Interviewer: Which surface of the target does this antibody Fv cover?

Designer: Mainly one face of a helix, carrying acidic side chains and tyrosines, on an Lrp/AsnC family transcriptional regulator from Paracoccus. Every structure and binding outcome here is a computer prediction, not a measurement.

Interviewer: The target sequence is: MRPVFVQFRCTPGKTYEVADAIYDREVVSELYSTSGEYDLLAKVYVPEDQDVGHYLSERLFDIPDISRTLTTMTFRAF

The starting Fv, numbered sequentially along each chain, is: VH: EVKLLESGPGLVQPSQTLSLTCTVSGFSLSRFAMSWVRQPPGKGLEWIAAIWYDGTENYNSALKSRLSINRDTSKSQVFLKMNSLQTEDTAIYFCTRDDFGGSPEYWGPGTMVTVSS VL: DIQMTQSPPSLSASLGDKVTITCQASQDIDNRLAWYQQKPGKAPRQLIRYASLFRLGTPSRFSGSGSGRDFSFSISNVASEDIASYYCLQSISPETFGAGTKLEIK

In silico complex, binder last:
């Protein structure tokens, strides 16, 4: 399992609905509300043998009221 | 895995104080609101009280004068106290973990409380 | 406090029917409404929240709609496993449940 970080920009006024839907998918280890261009930050552990883009898309990106995502890959933890 | 389990006295007498405990696992009480909901035999659901992740408490207005909700986040426990019990307080009492909108999403199995002399 | 008027108190349906349950709030609650199913002897299960948004695992034959004060919950193609009581809940503080609707299959 490797960690990736996903930021979500939500439709205004919909952040809690999106956060509930994200948690309901049971794939996120940590979820935070954030300031700036994005509204939510998630930490997701992805199996080493899976394409990160497909893994996230199948499980998270069909949630309504997400207008934009940014996925940050990781290489090494210190 | 999210788990919730209520425990209580079972049988109590009128005028006594009810003390219920909800023990949880699989999540932190510092991240989620928790509620108590009751159901008298053969009747509908009645929301009683909630404690939010920041410790803010909310109560059913009709019961508020008799209720106290508390928690111990380090022991993963939520407590309900209800004073001056009456026979109409006989019900199954459920503990819930609430979604971010404040609606119960995970439910314990409930504990039966009978108020009878 | 916000009162929830749920109708009807009971329903009798045949397999394959479409049934509709309504809840009316005494004041505007935007979309802060959830629907619950309770089978006999079991804890309730949340099916829908925010008026129309499904919990993961909710069968697609269930639906919810509405905003403001008037809300509907429907089951298309009613099946025997749908025998239960159904409740709405508004989540503006303090929370209140509707009185419930008992669904039976005839």
């Amino acid at each position: 399992m490797r960690p990736v970080f996903v930021q979500f920009r939500c439709t205004p006024g919909k952040t809690y609905e999106v956060a509930d839907a994200i948690y309901d998918r049971e794939v996120v280890s940590e979820l935070y509300s954030t300031s700036g261009e994005y509204d939510l930050l998630a930490k997701v552990y992805v199996p080493e043998d899976q394409d990160v883009g497909h893994y996230l898309s199948e499980r998270l990106f069909d949630i309504p009221d997400i207008s934009r995502t940014l996925t940050t890959m990781t290489f090494r933890a210190f | 895995e999210v788990k919730l389990l209520e425990s209580g006295p079972g049988l109590v007498q009128p005028s006594q104080t009810l003390s219920l405990t909800c023990t949880v696992s699989g999540f932190s009480l510092s991240r989620f609101a928790m509620s108590w909901v009751r159901q008298p035999p053969g009747k509908g659901l009645e929301w009683i009280a909630a404690i939010w992740y920041d410790g803010t408490e909310n109560y059913n207005s009709a019961l508020k004068s008799r209720l106290s909700i508390n928690r111990d986040t380090s022991k993963s426990q939520v407590f309900l106290k209800m004073n001056s019990l009456q026979t109409e307080d006989t019900a199954i009492y459920f503990c819930t973990r609430d979604d971010f909108g404040g609606s119960p999403e995970y439910w314990g199995p409930g504990t039966m409380v009978t108020v009878s002399s | 406090d916000i009162q929830m008027t749920q109708s009807p108190p009971s329903l009798s349906a045949s397999l394959g029917d479409k049934v509709t349950i309504t809840c009316q709030a005494s004041q505007d609650i935007d979309n802060r409404l959830a629907w619950y199913q309770q089978k006999p002897g079991k804890a309730p299960r949340q099916l829908i929240r925010y008026a129309s948004l499904f919990r993961l695992g909710t069968p697609s034959r269930f639906s919810g709609s509405g905003s403001g004060r008037d809300f509907s919950f429907s089951i298309s193609n009613v099946a025997s496993e749908d025998i239960a009581s159904y409740y709405c809940l508004q989540s503006i503080s303090p929370e209140t449940f509707g009185a419930g609707t008992k669904l039976e299959i005839k």

That is our initial working design. How would you classify a variant changing heavy-chain aspartate 99 to tyrosine, light-chain tyrosine 50 to asparagine and light-chain leucine 53 to alanine?

Designer: Strongly affinity-reducing, by prediction. Originally, Asp99 and Tyr50 touch target Asp20, with Tyr50 hydrogen-bonding to it, while Tyr50 and Leu53 rest against target Glu17. The variant has no reliable placement, and no single replacement can be blamed.

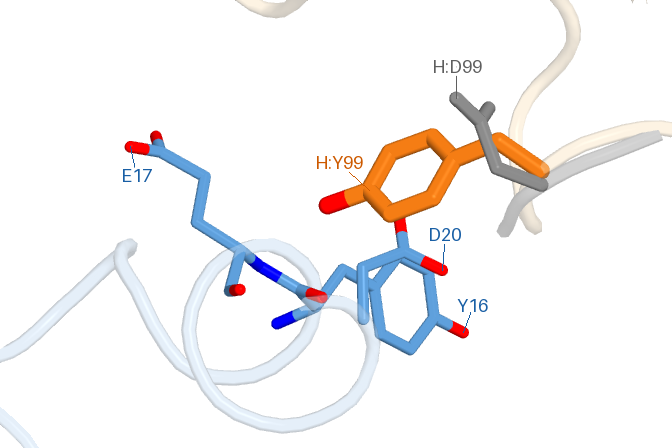
Heavy-chain aspartate 99 to tyrosine, overlaid on the earlier pose, with the old side chain gray, the new one orange, and target Tyr16, Glu17 and Asp20 blue. Dashes in these pictures mark polar contacts in a single prediction; only those that persist from model to model count as bonds in the text.

Interviewer: Would binding stay the same with heavy-chain phenylalanine 100 to leucine, light-chain asparagine 31 to serine and light-chain arginine 55 to leucine?

Designer: No, it is predicted to decrease. Phe100 lies across target Tyr16, Ala19, Asp20 and Tyr23, Asn31 hydrogen-bonds to target Glu17, and Arg55 forms a salt bridge with target Asp24. Losing that charge pair may matter, but the replacements come together and their new contacts are uncertain.

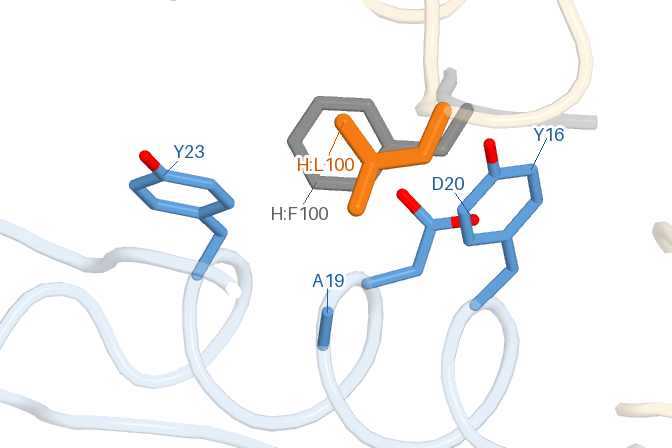
Heavy-chain phenylalanine 100 to leucine, with target Tyr16, Ala19, Asp20 and Tyr23.

Interviewer: Can a variant with just heavy-chain phenylalanine 100 to tryptophan out-bind the working design?

Designer: No, it is predicted to fall far short. Phenylalanine fits against the target helix, whereas tryptophan yields no dependable bound arrangement. The larger ring may be hard to accommodate.

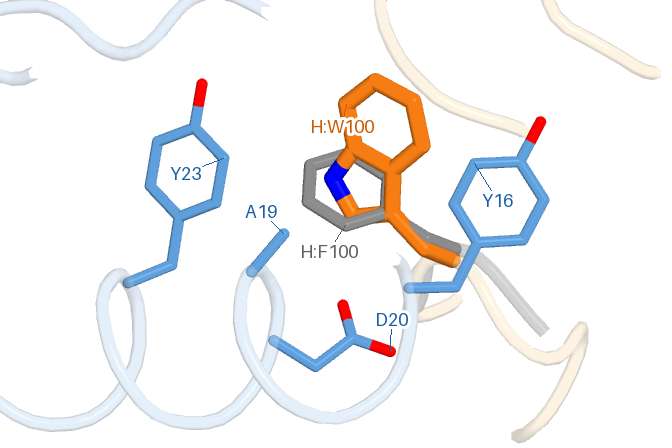
Heavy-chain phenylalanine 100 to tryptophan, with target Tyr16, Ala19, Asp20 and Tyr23.

Interviewer: How do you class three light-chain replacements together: arginine 49 to valine, leucine 53 to lysine and leucine 56 to arginine?

Designer: As sharply reducing predicted affinity. Arg49 pairs with target Asp24, the Leu56 backbone hydrogen-bonds to that same residue, and Leu53 touches target Glu17. The new geometry is unresolved, but adding net positive charge near an acidic surface is apparently not enough.

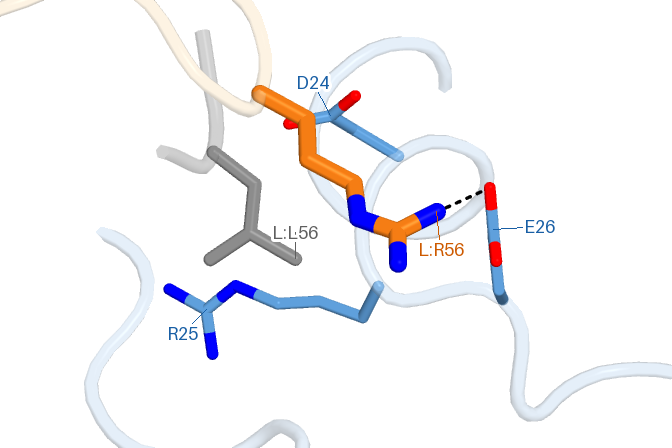
Light-chain leucine 56 to arginine, with target Asp24, Arg25 and Glu26.

Interviewer: If heavy-chain glutamate 105 to serine were the only difference, would binding remain the same?

Designer: No, predicted binding increases. Glu105, in CDR-H3, holds a negative charge near target Asp20, while serine makes no lasting target contact. Relief of repulsion probably explains the gain, which comes despite light-chain Leu56 losing its backbone hydrogen bond to target Asp24. Ser105 joins the working design.

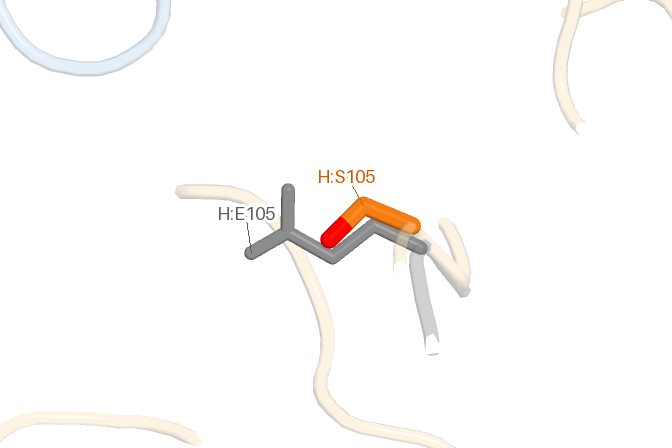
Heavy-chain glutamate 105 to serine, with no target residue near enough to draw.

Interviewer: Can changing heavy-chain aspartate 99 to threonine beat that design?

Designer: No, the prediction is roughly a tie, so Asp99 stays. Threonine still touches target Asp20 and removes the like charge. Meanwhile, light-chain Leu56 gains packing against target Asp24 and light-chain Arg55 loses it. The contacts don't settle why removing this charge brings no benefit.

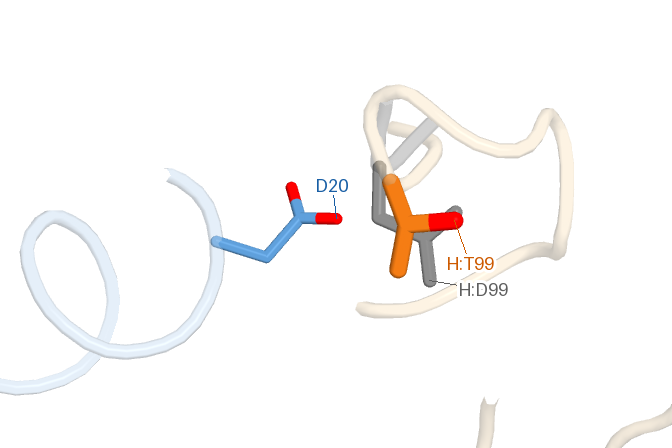
Heavy-chain aspartate 99 to threonine, with target Asp20.

Interviewer: Is light-chain arginine 49 to leucine enhancing, reducing or neutral?

Designer: It greatly reduces computed affinity. This framework arginine lies against target Asp20, hydrogen-bonds to its backbone and forms a salt bridge with target Asp24. Leucine can supply neither polar interaction, which may be why no convincing complex emerges.

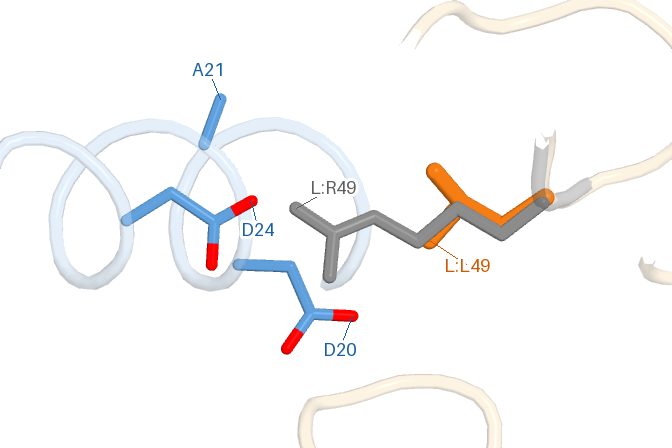
Light-chain arginine 49 to leucine, overlaid on the earlier pose, with target Asp20, Ala21 and Asp24.

Interviewer: Would binding hold steady with heavy-chain arginine 31 to lysine, light-chain arginine 49 to methionine and light-chain arginine 55 to histidine?

Designer: No, a large drop is predicted, with no trustworthy placement. In the working design, Arg31 hydrogen-bonds to target Tyr32 and the backbone of target Leu31, while both light-chain arginines pair with target Asp24. Losing those salt bridges is a plausible cause, though the lysine's effect cannot be separated.

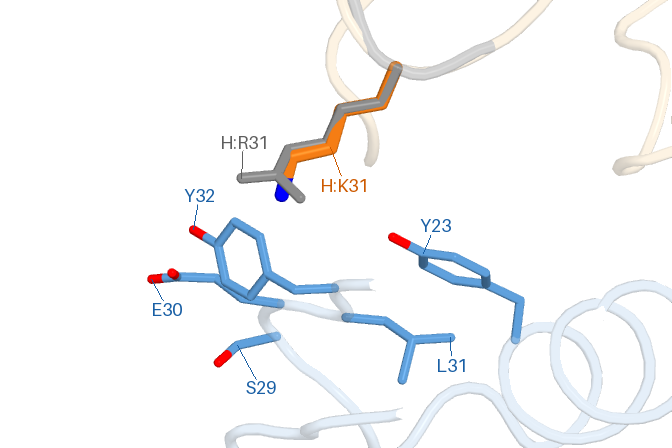
Heavy-chain arginine 31 to lysine, overlaid on the earlier pose, with target Tyr23, Glu30, Leu31 and Tyr32.

Interviewer: Can a variant combining heavy-chain phenylalanine 100 to leucine, heavy-chain glycine 101 to valine and light-chain tyrosine 50 to phenylalanine out-bind the working design?

Designer: No, its modelled binding is far weaker. All three original residues meet target Asp20, Gly101 only faintly. The new contacts are uncertain, so the missing tyrosine hydroxyl and added bulk at the glycine are only suspects.

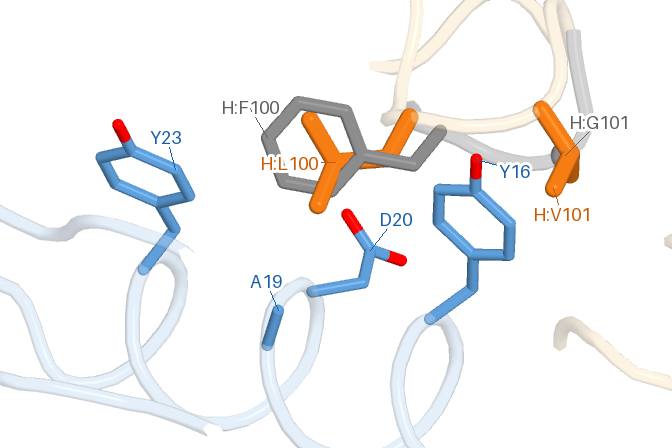
Heavy-chain phenylalanine 100 to leucine and glycine 101 to valine, with target Tyr16, Ala19, Asp20 and Tyr23.

Interviewer: With heavy-chain Ser105 now present, how does heavy-chain phenylalanine 100 to tryptophan classify?

Designer: Affinity-reducing in the prediction. Tryptophan keeps the backbone hydrogen bond and packing with target Asp20, but loses phenylalanine's contacts with target Tyr16, Ala19 and Tyr23. The bigger ring engages less of the helix, suggesting a shape mismatch.

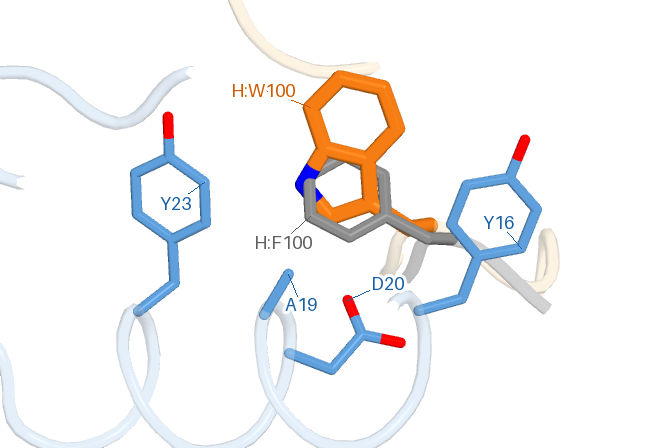
Heavy-chain phenylalanine 100 to tryptophan, beside target Tyr16, Ala19, Asp20 and Tyr23.

Interviewer: Would heavy-chain phenylalanine 32 to tyrosine, alone, leave binding unchanged?

Designer: No, it is expected to fall steeply. Phe32, in CDR-H1, rests against target Tyr23, and the tyrosine variant cannot be placed with confidence. Perhaps the added hydroxyl lacks room or a hydrogen-bonding partner.

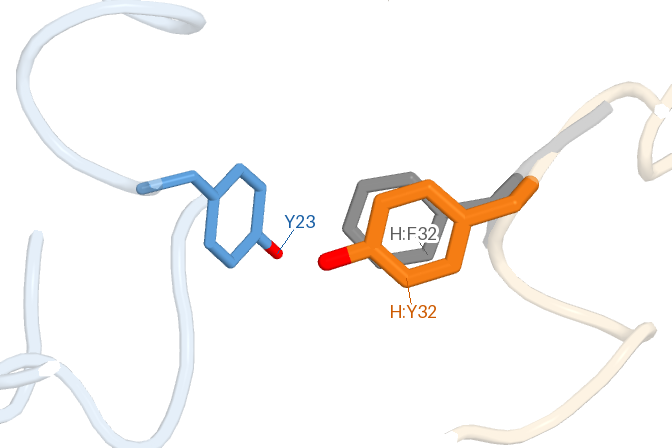
Heavy-chain phenylalanine 32 to tyrosine, with target Tyr23.

Interviewer: Can light-chain tyrosine 50 to phenylalanine, by itself, outdo the working design?

Designer: No, predicted binding falls far short, leaving no credible pose. Tyr50, in CDR-L2, contacts target Glu17 and hydrogen-bonds to target Asp20. Phenylalanine lacks only the hydroxyl, which points to that hydrogen bond as important.

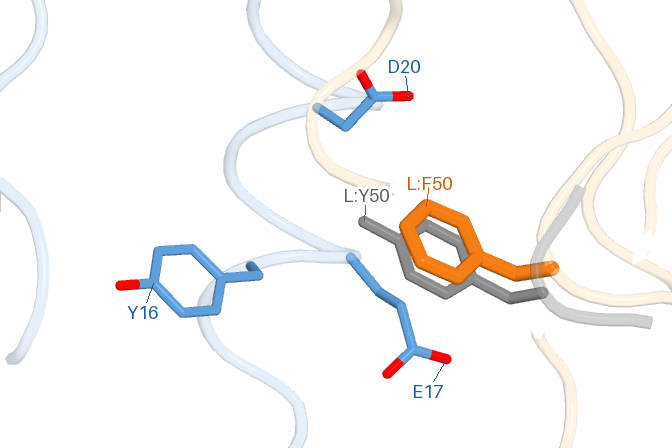
Light-chain tyrosine 50 to phenylalanine, with target Tyr16, Glu17 and Asp20.

Interviewer: Which class fits light-chain leucine 53 to arginine?

Designer: Affinity-enhancing, as modelled. Leucine simply leans against target Glu17. Arginine keeps that contact, adds salt bridges to target Glu17 and Asp65, and hydrogen-bonds to the backbone of target Pro64. Its length and charge seem suited to spanning the helix and the neighbouring loop. Arg53 is carried forward.

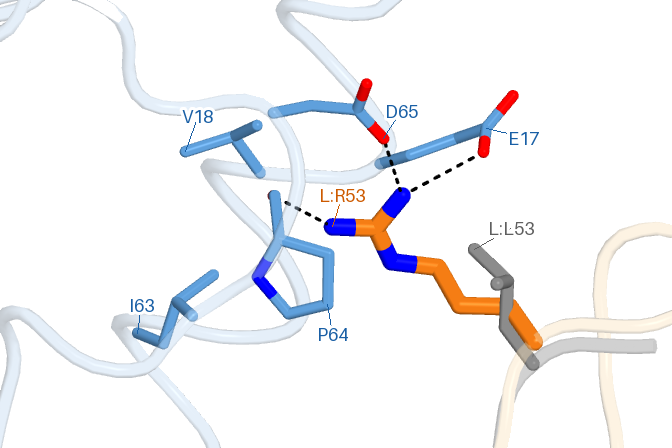
Light-chain leucine 53 to arginine, with target Glu17, Val18, Ile63, Pro64 and Asp65.

Interviewer: If heavy-chain arginine 97 to glutamine were the sole change, would binding be the same?

Designer: No, computed binding decreases. Arg97 only grazes target Tyr23, and glutamine has no persistent target contact. Heavy-chain Arg31 loses its hydrogen bond to the target Leu31 backbone, although light-chain Leu56 gains packing and a backbone hydrogen bond with target Asp24. The cost may be indirect, through loop positioning.

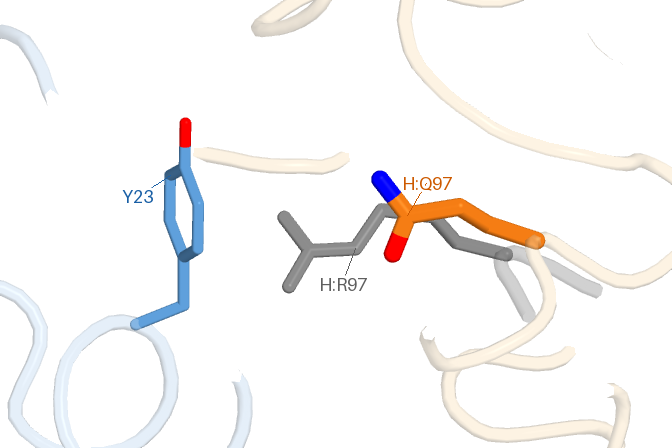
Heavy-chain arginine 97 to glutamine, with target Tyr23.

Interviewer: Can the heavy-chain glycine 101 to arginine variant out-bind the working design?

Designer: No, it trails badly in the prediction. Glycine just brushes target Asp20, and with arginine there is no well-defined complex. This part of CDR-H3 may need glycine's small size or backbone freedom.

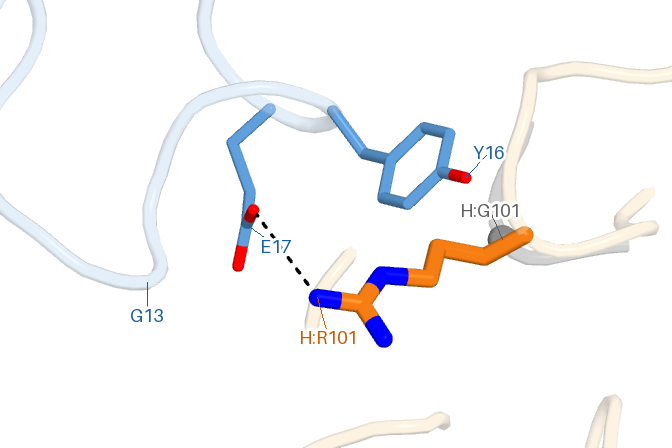
Heavy-chain glycine 101 to arginine, with target Gly13, Tyr16 and Glu17.

Interviewer: How would you classify heavy-chain phenylalanine 100 to leucine on its own?

Designer: About neutral for predicted affinity, so the working design is unchanged. Leucine keeps the packing against target Tyr16 and Asp20 and the backbone hydrogen bond to Asp20. It gives up target Ala19 and Tyr23, so those contacts appear dispensable here.

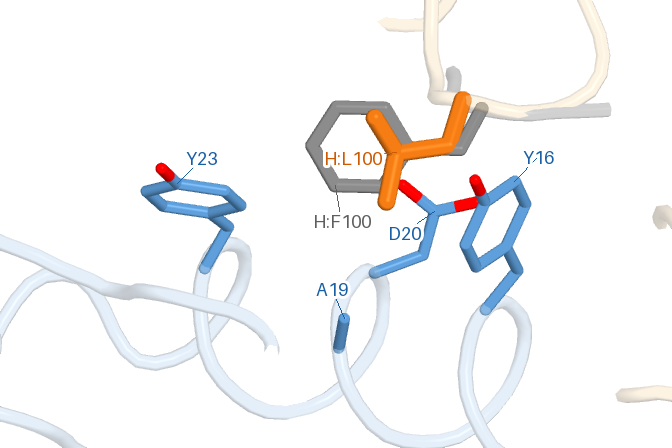
Heavy-chain phenylalanine 100 to leucine, beside target Tyr16, Ala19, Asp20 and Tyr23.

Interviewer: Would binding stay level with heavy-chain phenylalanine 32 to leucine, heavy-chain phenylalanine 100 to leucine and light-chain proline 94 to glycine?

Designer: No, it is predicted to increase, and all three enter the working design. Leu32 preserves the contact with target Tyr23, and Leu100 again narrows its reach to target Tyr16 and Asp20. Position 94, in CDR-L3, has no stable target contact before or after. Elsewhere, heavy-chain Val2 gains packing against target Glu26. Since Leu100 alone is neutral, the gain presumably involves the other replacements or the combination.

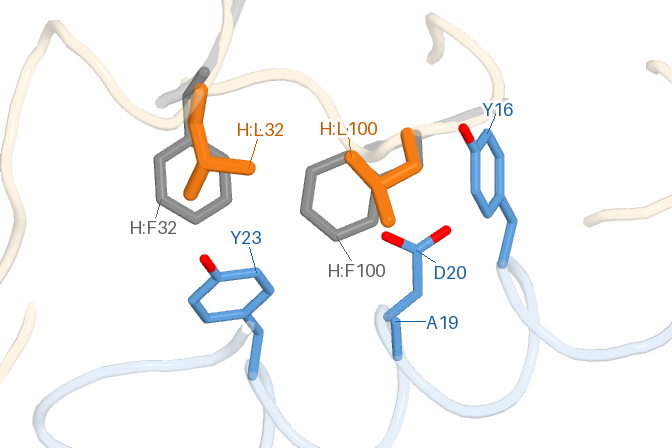
Heavy-chain phenylalanine 100 to leucine and phenylalanine 32 to leucine, with target Tyr16, Ala19, Asp20 and Tyr23.

Interviewer: Can heavy-chain arginine 31 to isoleucine improve on that?

Designer: No, predicted binding is about equal, so Arg31 stays. Arginine lies against target Tyr32 and hydrogen-bonds to it and to the target Leu31 backbone. Isoleucine instead contacts target Tyr23, and that hydrophobic packing may offset the lost bonds.

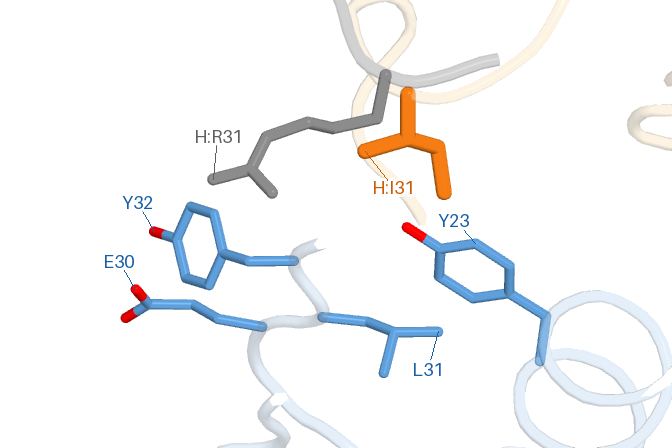
Heavy-chain arginine 31 to isoleucine, with target Tyr23, Glu30, Leu31 and Tyr32.

Interviewer: Which design comes out best overall?

Designer: The one carrying heavy-chain Leu32, Leu100 and Ser105 with light-chain Arg53 and Gly94. Its predicted binding is far better than the starting design's, and its interface is modelled with confidence.

Its sequence is: VH: EVKLLESGPGLVQPSQTLSLTCTVSGFSLSRLAMSWVRQPPGKGLEWIAAIWYDGTENYNSALKSRLSINRDTSKSQVFLKMNSLQTEDTAIYFCTRDDLGGSPSYWGPGTMVTVSS VL: DIQMTQSPPSLSASLGDKVTITCQASQDIDNRLAWYQQKPGKAPRQLIRYASRFRLGTPSRFSGSGSGRDFSFSISNVASEDIASYYCLQSISGETFGAGTKLEIK

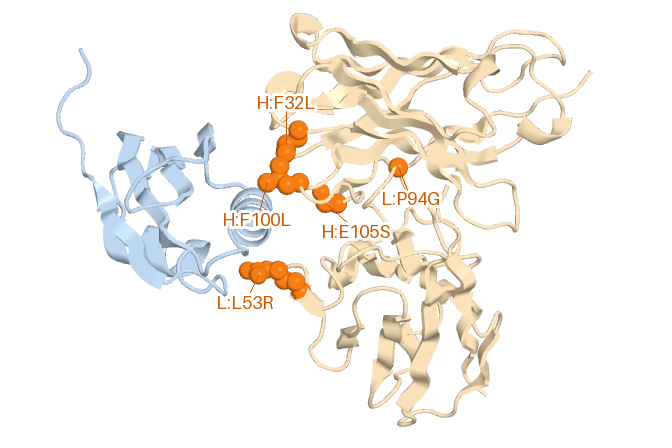
The whole final complex, with the target pale blue, the binder pale orange and side chains that differ from the start as orange spheres.

Interviewer: What does this target want from a binder?

Designer: The predictions favor well-placed partners for its acidic residues. On the light chain, that means Arg49 pairing with target Asp24, the Tyr50 hydroxyl meeting target Asp20, and Arg53 bridging target Glu17 and Asp65. Light-chain Arg55 also pairs with Asp24, though its contribution is never isolated.

On the heavy chain, they favor moderately sized hydrophobic side chains, leucine or phenylalanine, at position 32 against target Tyr23 and at 100 against target Tyr16 and Asp20. They also prefer uncharged serine to glutamate at 105, and keeping Arg97 and Gly101. Position 31 accepts arginine or isoleucine, and 99 aspartate or threonine.

They argue against tryptophan at heavy-chain 100, tyrosine at heavy-chain 32, bulk at heavy-chain 101, and stripping the polar groups from light-chain 49 or 50. Added positive charge appears to help where it can reach a target carboxylate without disturbing the existing fit.